The target is an Rha family transcriptional regulator from Acetobacter.

Target sequence: MSVACSIIDGLGGTRPAAKQFGLPPSTVQSWKKSGFIPVTRILLVEKITGIPREELRPDLFSRTTQETQG

Starting binder sequence: SEAEFDKIIDEIADLLAEVDEDPKDKKELSKIMDTFLDELDAADSLAIQKKAFEKVASKSPLMKAIVDKYPTDNAEGIAEIADSIQRKANALAQ

Predicted starting complex, target first:
């Protein structure tokens, strides 16, 4: 099960999750299909779920150390 | 296509340059900002998103103020900018 699917299912499915995010259900359903959360929505999802961005998108956010970001 | 995306972002940047936070324009501004975020979600490329932020910041003082707070060369900064735009658009819609 993808990270996106696990998160959405944990919030009660697509419609309950979309309500909590303040987004259309079709948008949230697209994350289940793609298997990931878009980078532009990561902070919203982190805030609602408490799941750190490094777990939401490990391909984009790595390490919790003080390495230079840019 | 990348050419179509660039053209759409140019149009959005022009619209953002014409509209401000006046009470009569707030809902229009909010809708334009939401449209911009939808285009960024579809792109899902940090390089493309960086270029889009730079374009809108070049034409809109409001967007420049948001974009300049964070770096655009990494995922953290791009996520912070997008979140700030989303929160501003929500505030304008009220």
């Amino acid at each position: 099960m993808s990270v996106a699917c696990s998160i959405i299912d944990g919030l009660g499915g697509t419609r309950p999750a979309a309500k909590q995010f303040g987004l259309p259900p079709s948008t949230v359903q697209s994350w289940k299909k793609s298997g990931f959360i878009p980078v532009t929505r990561i902070l919203l999802v982190e805030k609602i779920t408490g799941i750190p961005r490094e777990e939401l998108r490990p391909d984009l956010f790595s390490r919790t150390t003080q390495e230079t970001q840019g | 296509s990348e050419a179509e995306f660039d053209k759409i972002i140019d149009e959005i940047a022009d619209l953002l340059a014409e509209v401000d936070e006046d009470p009569k324009d707030k809902k229009e501004l909010s809708k334009i900002m939401d449209t911009f975020l939808d285009e960024l979600d579809a792109a899902d490329s940090l390089a493309i998103q960086k270029k889009a932020f730079e374009k809108v910041a070049s034409k809109s003082p409001l967007m420049k103020a948001i974009v300049d707070k964070y770096p655009t060369d990494n995922a953290e900064g791009i996520a912070e900018i997008a979140d700030s735009i989303q929160r501003k658009a929500n505030a304008l819609a009220q």

All structures and outcomes described here come from computation, and none has been measured.

## Step 1: D41L + R87Q

The starting design is the first reference. Its Asp41, in helix 2, packs against target Pro38, hydrogen-bonds to Thr40 and forms a salt bridge with Arg41, while its Arg87 has no steady contact. Following D41L + R87Q, the binder is predicted to bind much more weakly, and the pair is rejected. No reliable pose emerges. Leucine can make neither of the aspartate's polar bonds, which is the likelier cause.

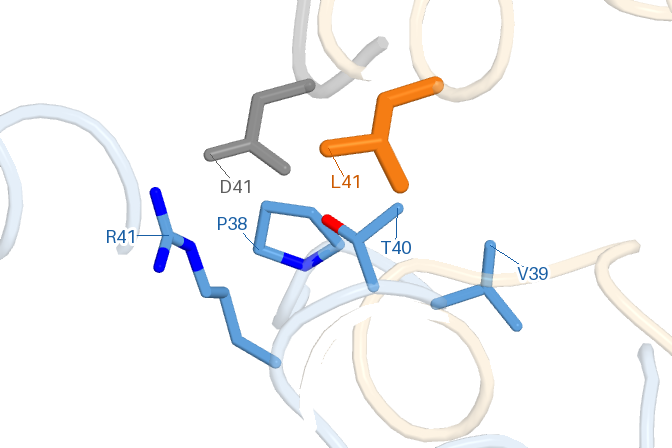
D41L, overlaid on the reference pose near target Pro38, Val39, Thr40 and Arg41, with the old side chain gray, the new one orange and target residues blue. In every panel, a dashed line is a polar contact in that particular model; the text counts only contacts that most of the models share.

## Step 2: E28K + N74D + R87K

Binder Glu28 and Arg87 have no steady contacts, and loop residue Asn74 only grazes target Gln69. The E28K + N74D + R87K form is predicted to grip the target about as tightly, so the reference stands. None of the new residues holds a contact, which probably explains why the charge changes are tolerated.

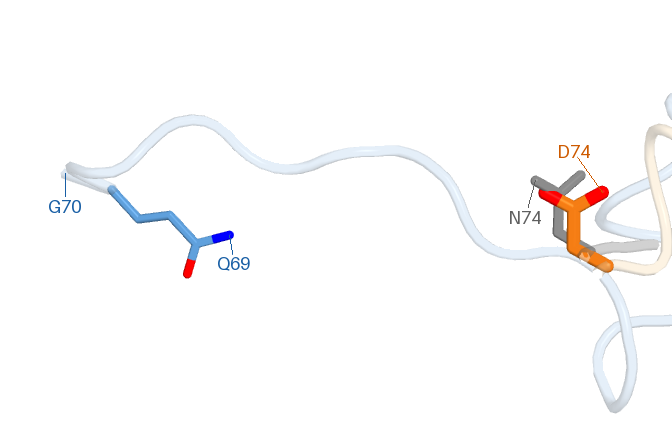
N74D with target Gln69 and Gly70.

## Step 3: A75H + E76R + D83K

In binder helix 5, Ala75 rests on target Leu60 and Phe61, Glu76 forms a salt bridge with Arg53, and Asp83 lies against Leu43. Placed in the reference, A75H + E76R + D83K shifts predicted binding very unfavorably and is discarded. The model finds no dependable pose. Histidine may crowd the alanine's site, and two new positive charges may be repelled by target Arg53 and Lys47.

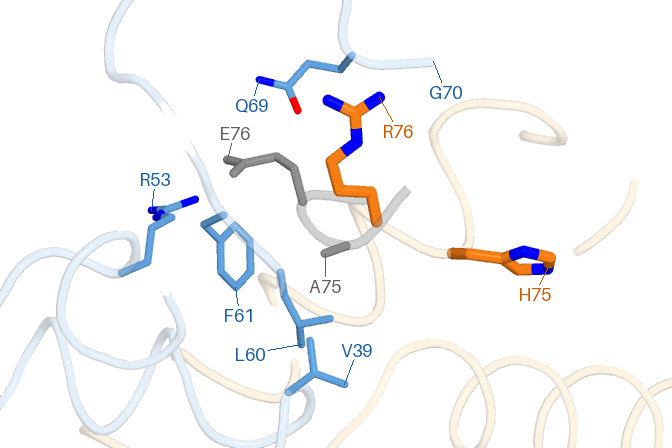
E76R and A75H, overlaid on the reference pose near target Val39, Arg53, Leu60 and Phe61.

## Step 4: D44Y + A79Y + E80R

Binder loop residue Asp44 touches target Phe36 and forms a salt bridge with Arg57, while binder Ala79 and Glu80 pack against target Leu43. Following D44Y + A79Y + E80R, predicted binding is far weaker, and the reference is retained. The complex cannot be placed with confidence. All three side chains grow, so crowding is plausible, particularly where tyrosine replaces a closely packed alanine.

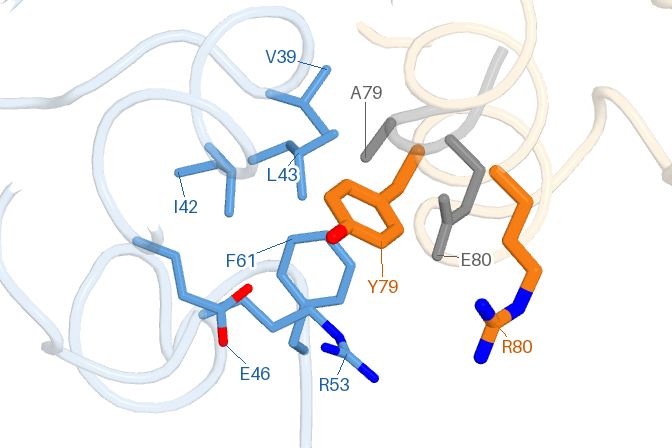
A79Y and E80R with target Val39, Ile42, Leu43, Glu46, Arg53 and Phe61.

## Step 5: Q49W + D73H + A82S

Binder Gln49, in helix 3, brushes target Val39, binder Asp73 has no steady partner, and binder Ala82 sits on target Thr40. The Q49W + D73H + A82S form is predicted to grip less tightly and is dropped.

Trp49 reaches target Val39 and Leu60, Ser82 stays on Thr40, and His73 is unengaged. Binder Leu37 gains Thr40, but packing is lost on target Phe36, Leu60 and Arg53 by binder Asp44, Leu46 and Glu76, respectively. Glu76 also nears the like-charged target Glu54. The bulky tryptophan may displace more than it adds.

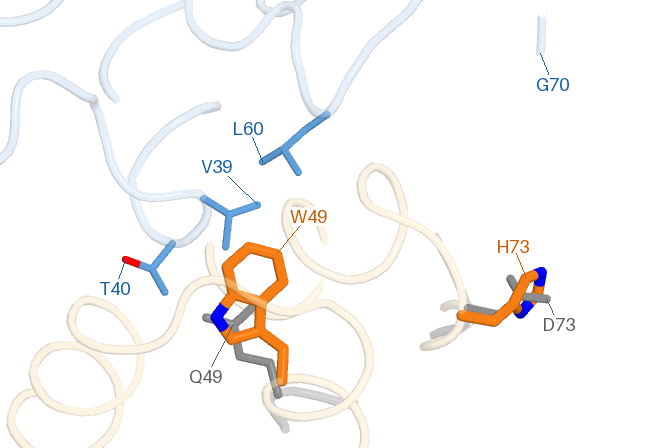
Q49W and D73H with target Val39, Thr40, Leu60 and Gly70.

## Step 6: D38W + D41E + Q49M

Binder Asp38 and Asp41 both form salt bridges with target Arg41, and binder Gln49 lightly touches target Val39. In the reference, D38W + D41E + Q49M moves computed binding sharply for the worse and is not kept. No trustworthy pose results. Tryptophan removes one acid, and the longer glutamate may misplace the other.

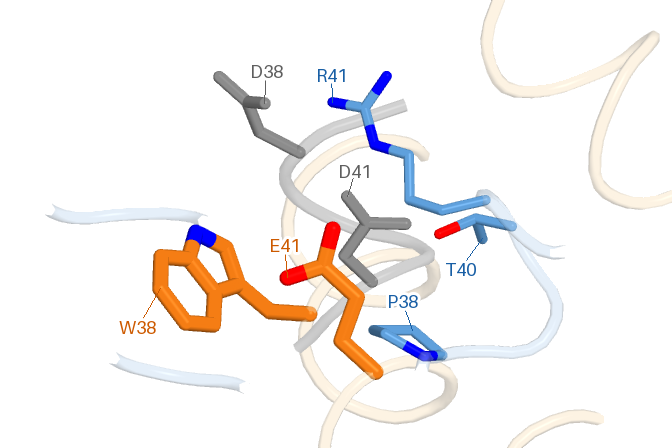
D41E and D38W with target Pro38, Thr40 and Arg41.

## Step 7: Q49I + E76L

Binder Gln49 skims target Val39, and binder Glu76 packs and pairs with target Arg53. Following Q49I + E76L, the binder is expected to bind much more weakly, leaving the reference unchanged.

Ile49 packs on target Val39 and Leu60, while Leu76 only grazes Leu43, Arg53 and Phe61. The pose shifts and gains some contacts, including a backbone hydrogen bond to target Arg57, but both salt bridges to Arg41 and the Asp41 hydrogen bond to Thr40 disappear. Losing this polar cluster probably matters most, though neither replacement can be singled out.

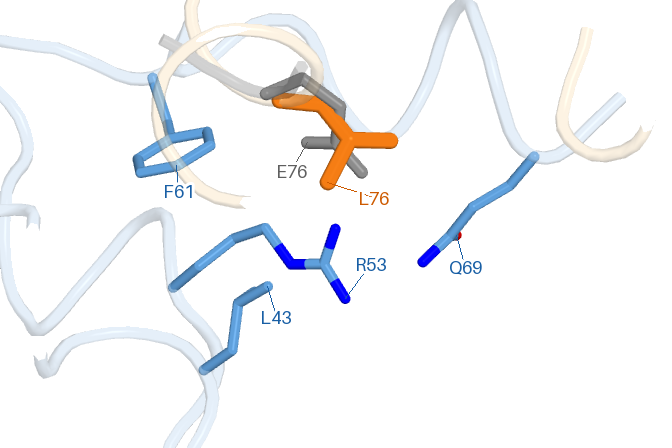
E76L with target Leu43, Arg53, Phe61 and Gln69.

## Step 8: L37F + D83E

Binder Leu37, in helix 2, is in slight contact with target Arg41, and binder Asp83 packs against target Leu43. The L37F + D83E form has about the same predicted grip and is not adopted. Phe37 packs on target Thr40 and Glu83 keeps Leu43, while binder Asp38 loses its salt bridge. The added packing may offset that loss.

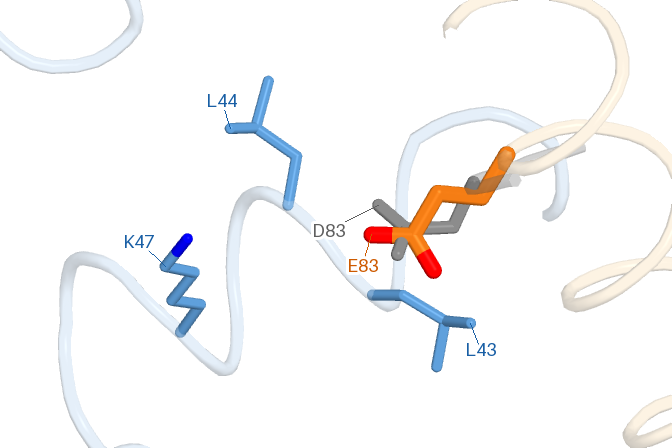
D83E with target Leu43, Leu44 and Lys47.

## Step 9: D44F + E76D

Binder Asp44 engages target Phe36 and Arg57, and binder Glu76 engages target Arg53. Introducing D44F + E76D shifts predicted binding unfavorably, and the reference stays. Asp76 preserves the salt bridge and adds target Phe61, and binder Asp41 now packs on target Arg41, but Phe44 contacts nothing steadily. The disengaged loop position is the more likely cost.

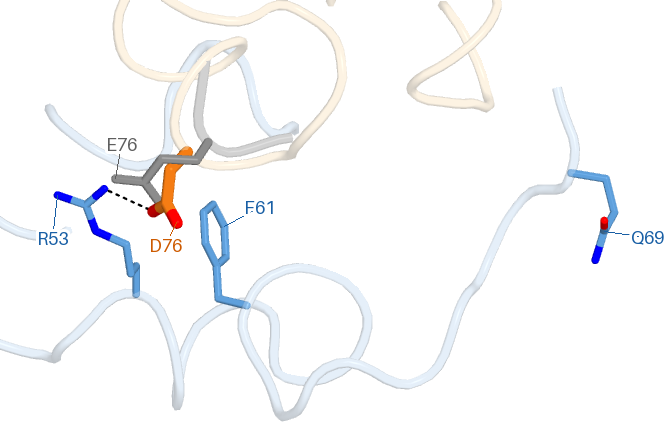
E76D with target Arg53, Phe61 and Gln69.

## Step 10: D73N + N74F

In the loop before binder helix 5, Asp73 has no steady contact and Asn74 just reaches target Gln69. Following D73N + N74F, modelled binding is much weaker, and the pair is set aside. No convincing pose is found. The sparse original contacts do not explain this, although a disturbed loop could misposition the helix.

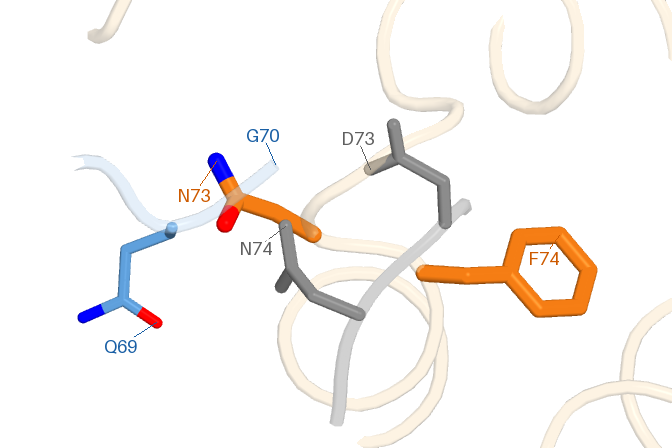
D73N and N74F, overlaid on the reference pose near target Gln69 and Gly70.

## Step 11: D44E + E76H + I78V

Binder Asp44 and Glu76 form salt bridges with target Arg57 and Arg53, respectively, and binder Ile78 packs against target Val39. The D44E + E76H + I78V form is predicted to grip far less tightly and is rejected.

Glu44 keeps target Phe36 without the salt bridge. His76 hydrogen-bonds to Arg53 and touches Phe61, and Val78 loses its contact. Valine appears too short to reach Val39, though the loss of both ion pairs may contribute.

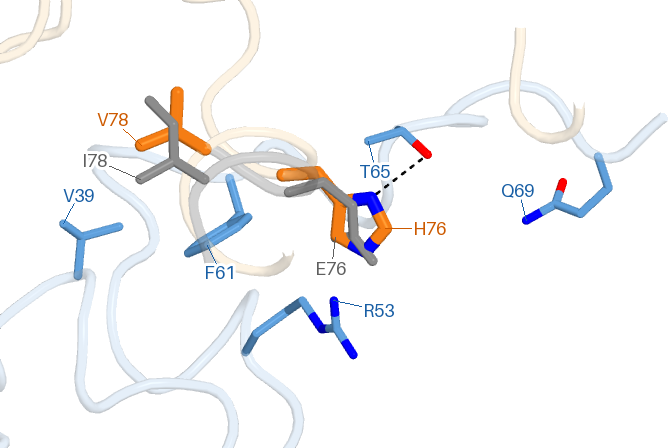
E76H and I78V with target Val39, Arg53, Phe61, Thr65 and Gln69.

## Step 12: L37V + L40F + L46M

Binder Leu37 grazes target Arg41, binder Leu40 rests on target Thr40, and binder Leu46, in helix 3, covers target Val39 and Leu60. Applied to the reference, L37V + L40F + L46M strongly worsens predicted binding and is discarded. The pose is too uncertain to interpret. All three replacements remain nonpolar, suggesting that shape matters here as well as hydrophobicity.

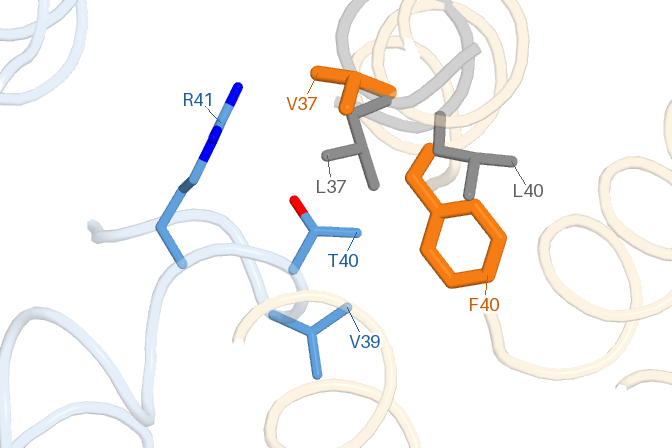
L40F and L37V, overlaid on the reference pose near target Val39, Thr40 and Arg41.

## Step 13: E28L + E76L + Q86L

Binder Glu28 has no steady contact, Glu76 pairs with target Arg53, and Gln86, in helix 5, hydrogen-bonds to target Arg41. Following E28L + E76L + Q86L, the binder is predicted to bind more strongly and becomes the reference.

Leu76 packs on target Phe61 and Leu86 on target Leu44, while Leu28 remains unengaged. Covering two hydrophobic residues plausibly outweighs the lost polar bonds, although no single replacement is isolated. E76L also appeared in step 7, so the accompanying changes evidently matter.

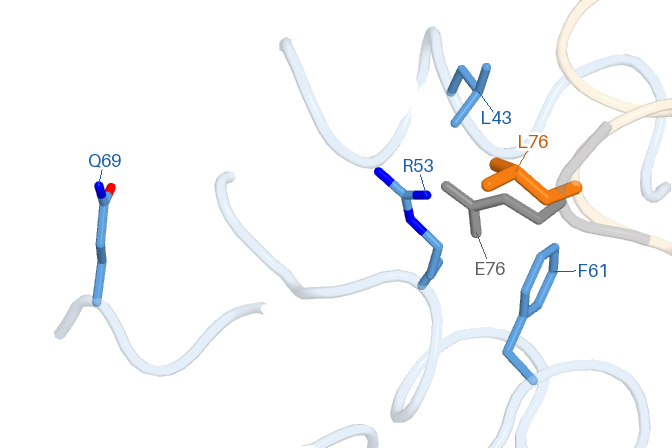
E76L with target Leu43, Arg53, Phe61 and Gln69.

## Step 14: L40F + L86V

Binder Leu40 lies on target Thr40, and binder Leu86 on target Leu44. The L40F + L86V form has a much looser predicted grip and is dropped.

Phe40 contacts target Val39 and Thr40, but Val86 leaves Leu44 and only brushes Thr40 and Arg41. Target Arg41 loses both salt bridges and its packing with binder Leu37. The ring may unsettle helix 2, and valine seems too short to replace leucine.

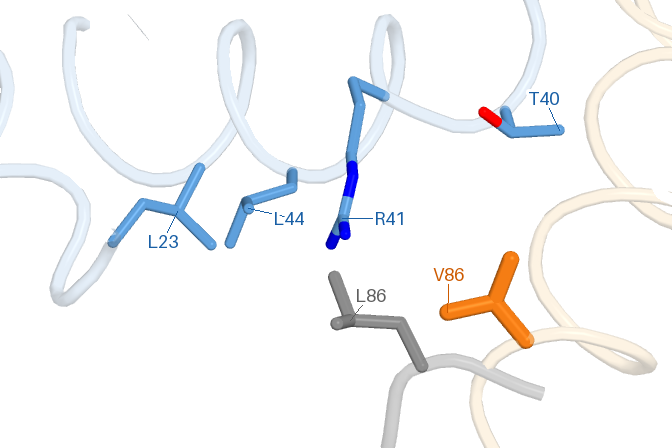
L86V with target Leu23, Thr40, Arg41 and Leu44.

## Step 15: L46P + A65S + E80L

Binder Leu46 packs against target Val39 and Leu60, Ala65 in helix 4 has no steady contact, and Glu80 lies on target Leu43. Adding L46P + A65S + E80L shifts expected binding very unfavorably, so the reference holds. No reliable pose is obtained. Proline probably gives up the leucine's packing and may distort helix 3.

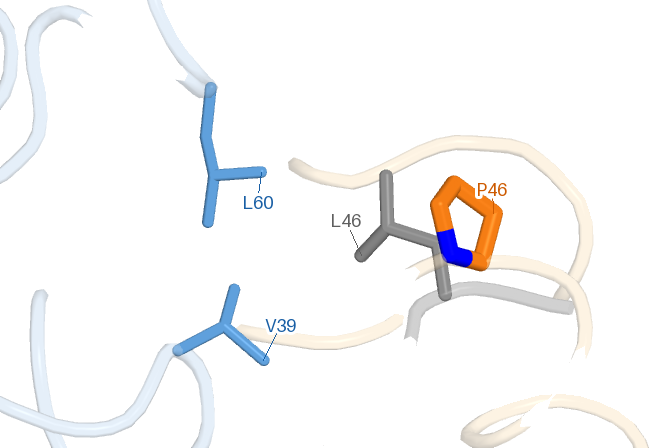
L46P, overlaid on the reference pose near target Val39 and Leu60.

## Step 16: D41N + Q49L + L76R

Binder Asp41 engages target Pro38, Thr40 and Arg41, Gln49 skims target Val39 and Thr40, and Leu76 covers target Phe61. Following D41N + Q49L + L76R, predicted binding is far weaker, and the set is rejected. The model settles on no credible pose. Asparagine lacks the charge to pair with target Arg41, and arginine may be repelled by target Arg53.

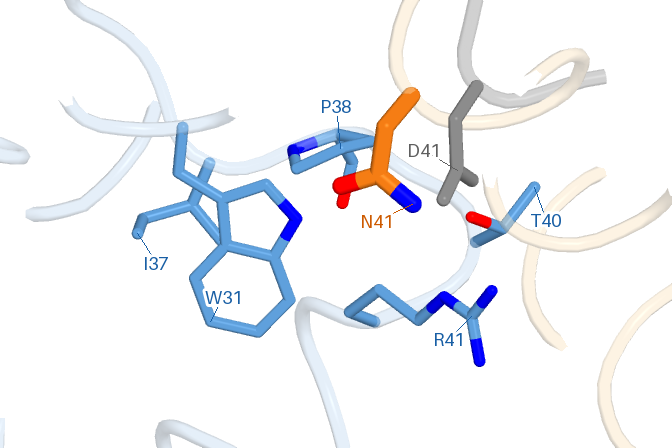
D41N, overlaid on the reference pose near target Trp31, Ile37, Pro38, Thr40 and Arg41.

## Step 17: I78L + E80D

Binder Ile78 and Glu80 pack against target Val39 and Leu43, respectively. The I78L + E80D form is predicted to grip much less tightly and is not kept.

The pose shifts, with Leu78 only grazing target Thr40 and Asp80 losing contact. Binder Leu37, Leu46 and Ala75 also part from target Arg41, Val39 and Leu60, respectively. Branching and length seem important here, even when the chemistry is conserved.

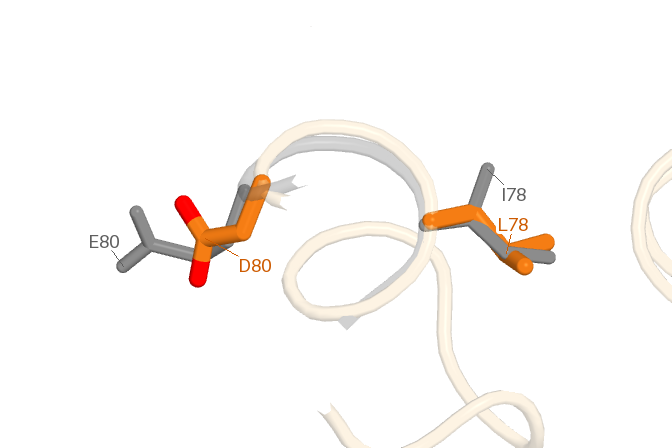
I78L and E80D, with the previous binder overlaid on the new pose and no target residue near enough to draw.

## Step 18: D44N + A82G

Binder Asp44 touches target Phe36 and pairs with Arg57, and binder Ala82 sits on target Thr40. Placed in the reference, D44N + A82G shifts predicted binding favorably and is carried forward.

Asn44 keeps Phe36 without the salt bridge, and Gly82 only brushes Thr40. Binder Leu37 takes over from Leu40 on target Thr40, and binder Ala79 gains target Val39. Removing a methyl group may let helix 5 settle closer, but the two effects are not separated.

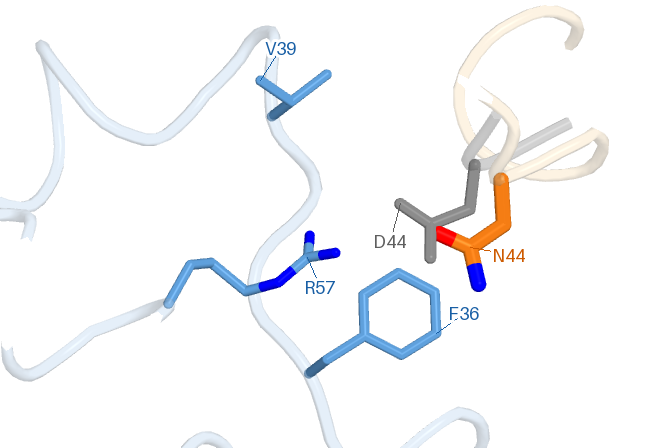
D44N with target Phe36, Val39 and Arg57.

## Step 19: A79V + E80I + R87K

Binder Ala79 packs on target Val39 and Leu43, Glu80 lies against Leu43, and Arg87 sits near the like-charged target Lys47. Following A79V + E80I + R87K, the binder is predicted to bind much more weakly, and the reference is retained.

Val79 contacts target Ile42, Leu43 and Phe61, Ile80 only grazes Leu43, and Lys87 is unengaged. The pose shifts, and binder Asn44 gains a hydrogen bond to target Arg57, but both salt bridges to Arg41 are lost. Since R87K was tolerated in step 2, the two β-branched residues more probably displace the helix.

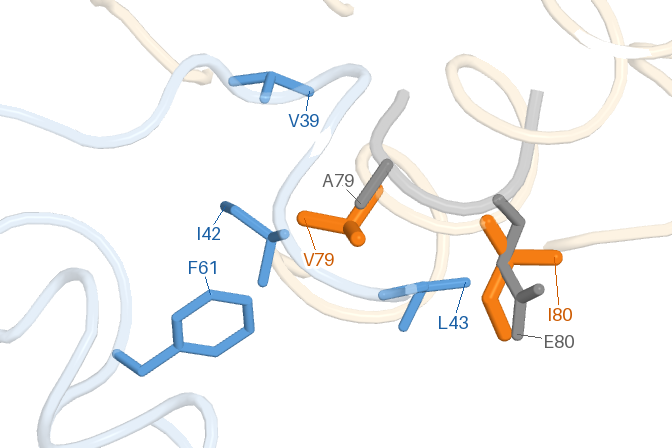
A79V and E80I with target Val39, Ile42, Leu43 and Phe61.

## Final design and target preferences

The best design is the step 18 reference, which carries E28L + D44N + E76L + A82G + Q86L. It has a confidently modelled interface and is predicted to bind more strongly than the starting design.

Final binder sequence: SEAEFDKIIDEIADLLAEVDEDPKDKKLLSKIMDTFLDELDAANSLAIQKKAFEKVASKSPLMKAIVDKYPTDNALGIAEIGDSILRKANALAQ

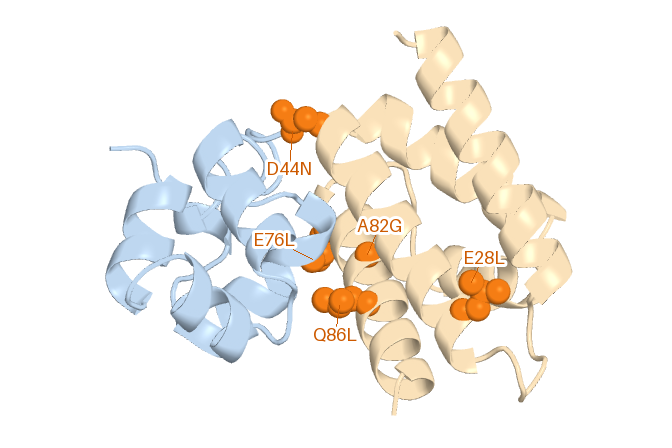
The final complex, with the target pale blue, the binder pale orange and side chains that differ from the start as orange spheres.

The predictions favor a polar anchor beside closely fitted nonpolar packing, although every replacement was tested alongside others. The anchor is binder Asp41, bonded to target Thr40 and Arg41 and supported by binder Asp38. Every variant that changes Asp41 loses a reliable pose.

For packing, the models favor binder Leu46 and Ile78 on target Val39, with Leu46 also covering Leu60. They favor leucines at binder positions 76 and 86, against target Phe61 and Leu44, and small residues at 75, 79 and 82. Binder Glu80 and an acid at 83 suit the edge of target Leu43. A compact polar residue at binder position 44 suits target Phe36, while the salt bridges to target Arg53 and Arg57 appear dispensable.

The predictions disfavor arginine at binder position 76, aromatic residues at 40 and 44, hydrophobic replacements at 49 and proline at 46. They also disfavor added bulk at 75 or 79, and any new packing that pulls the binder's acids away from target Arg41.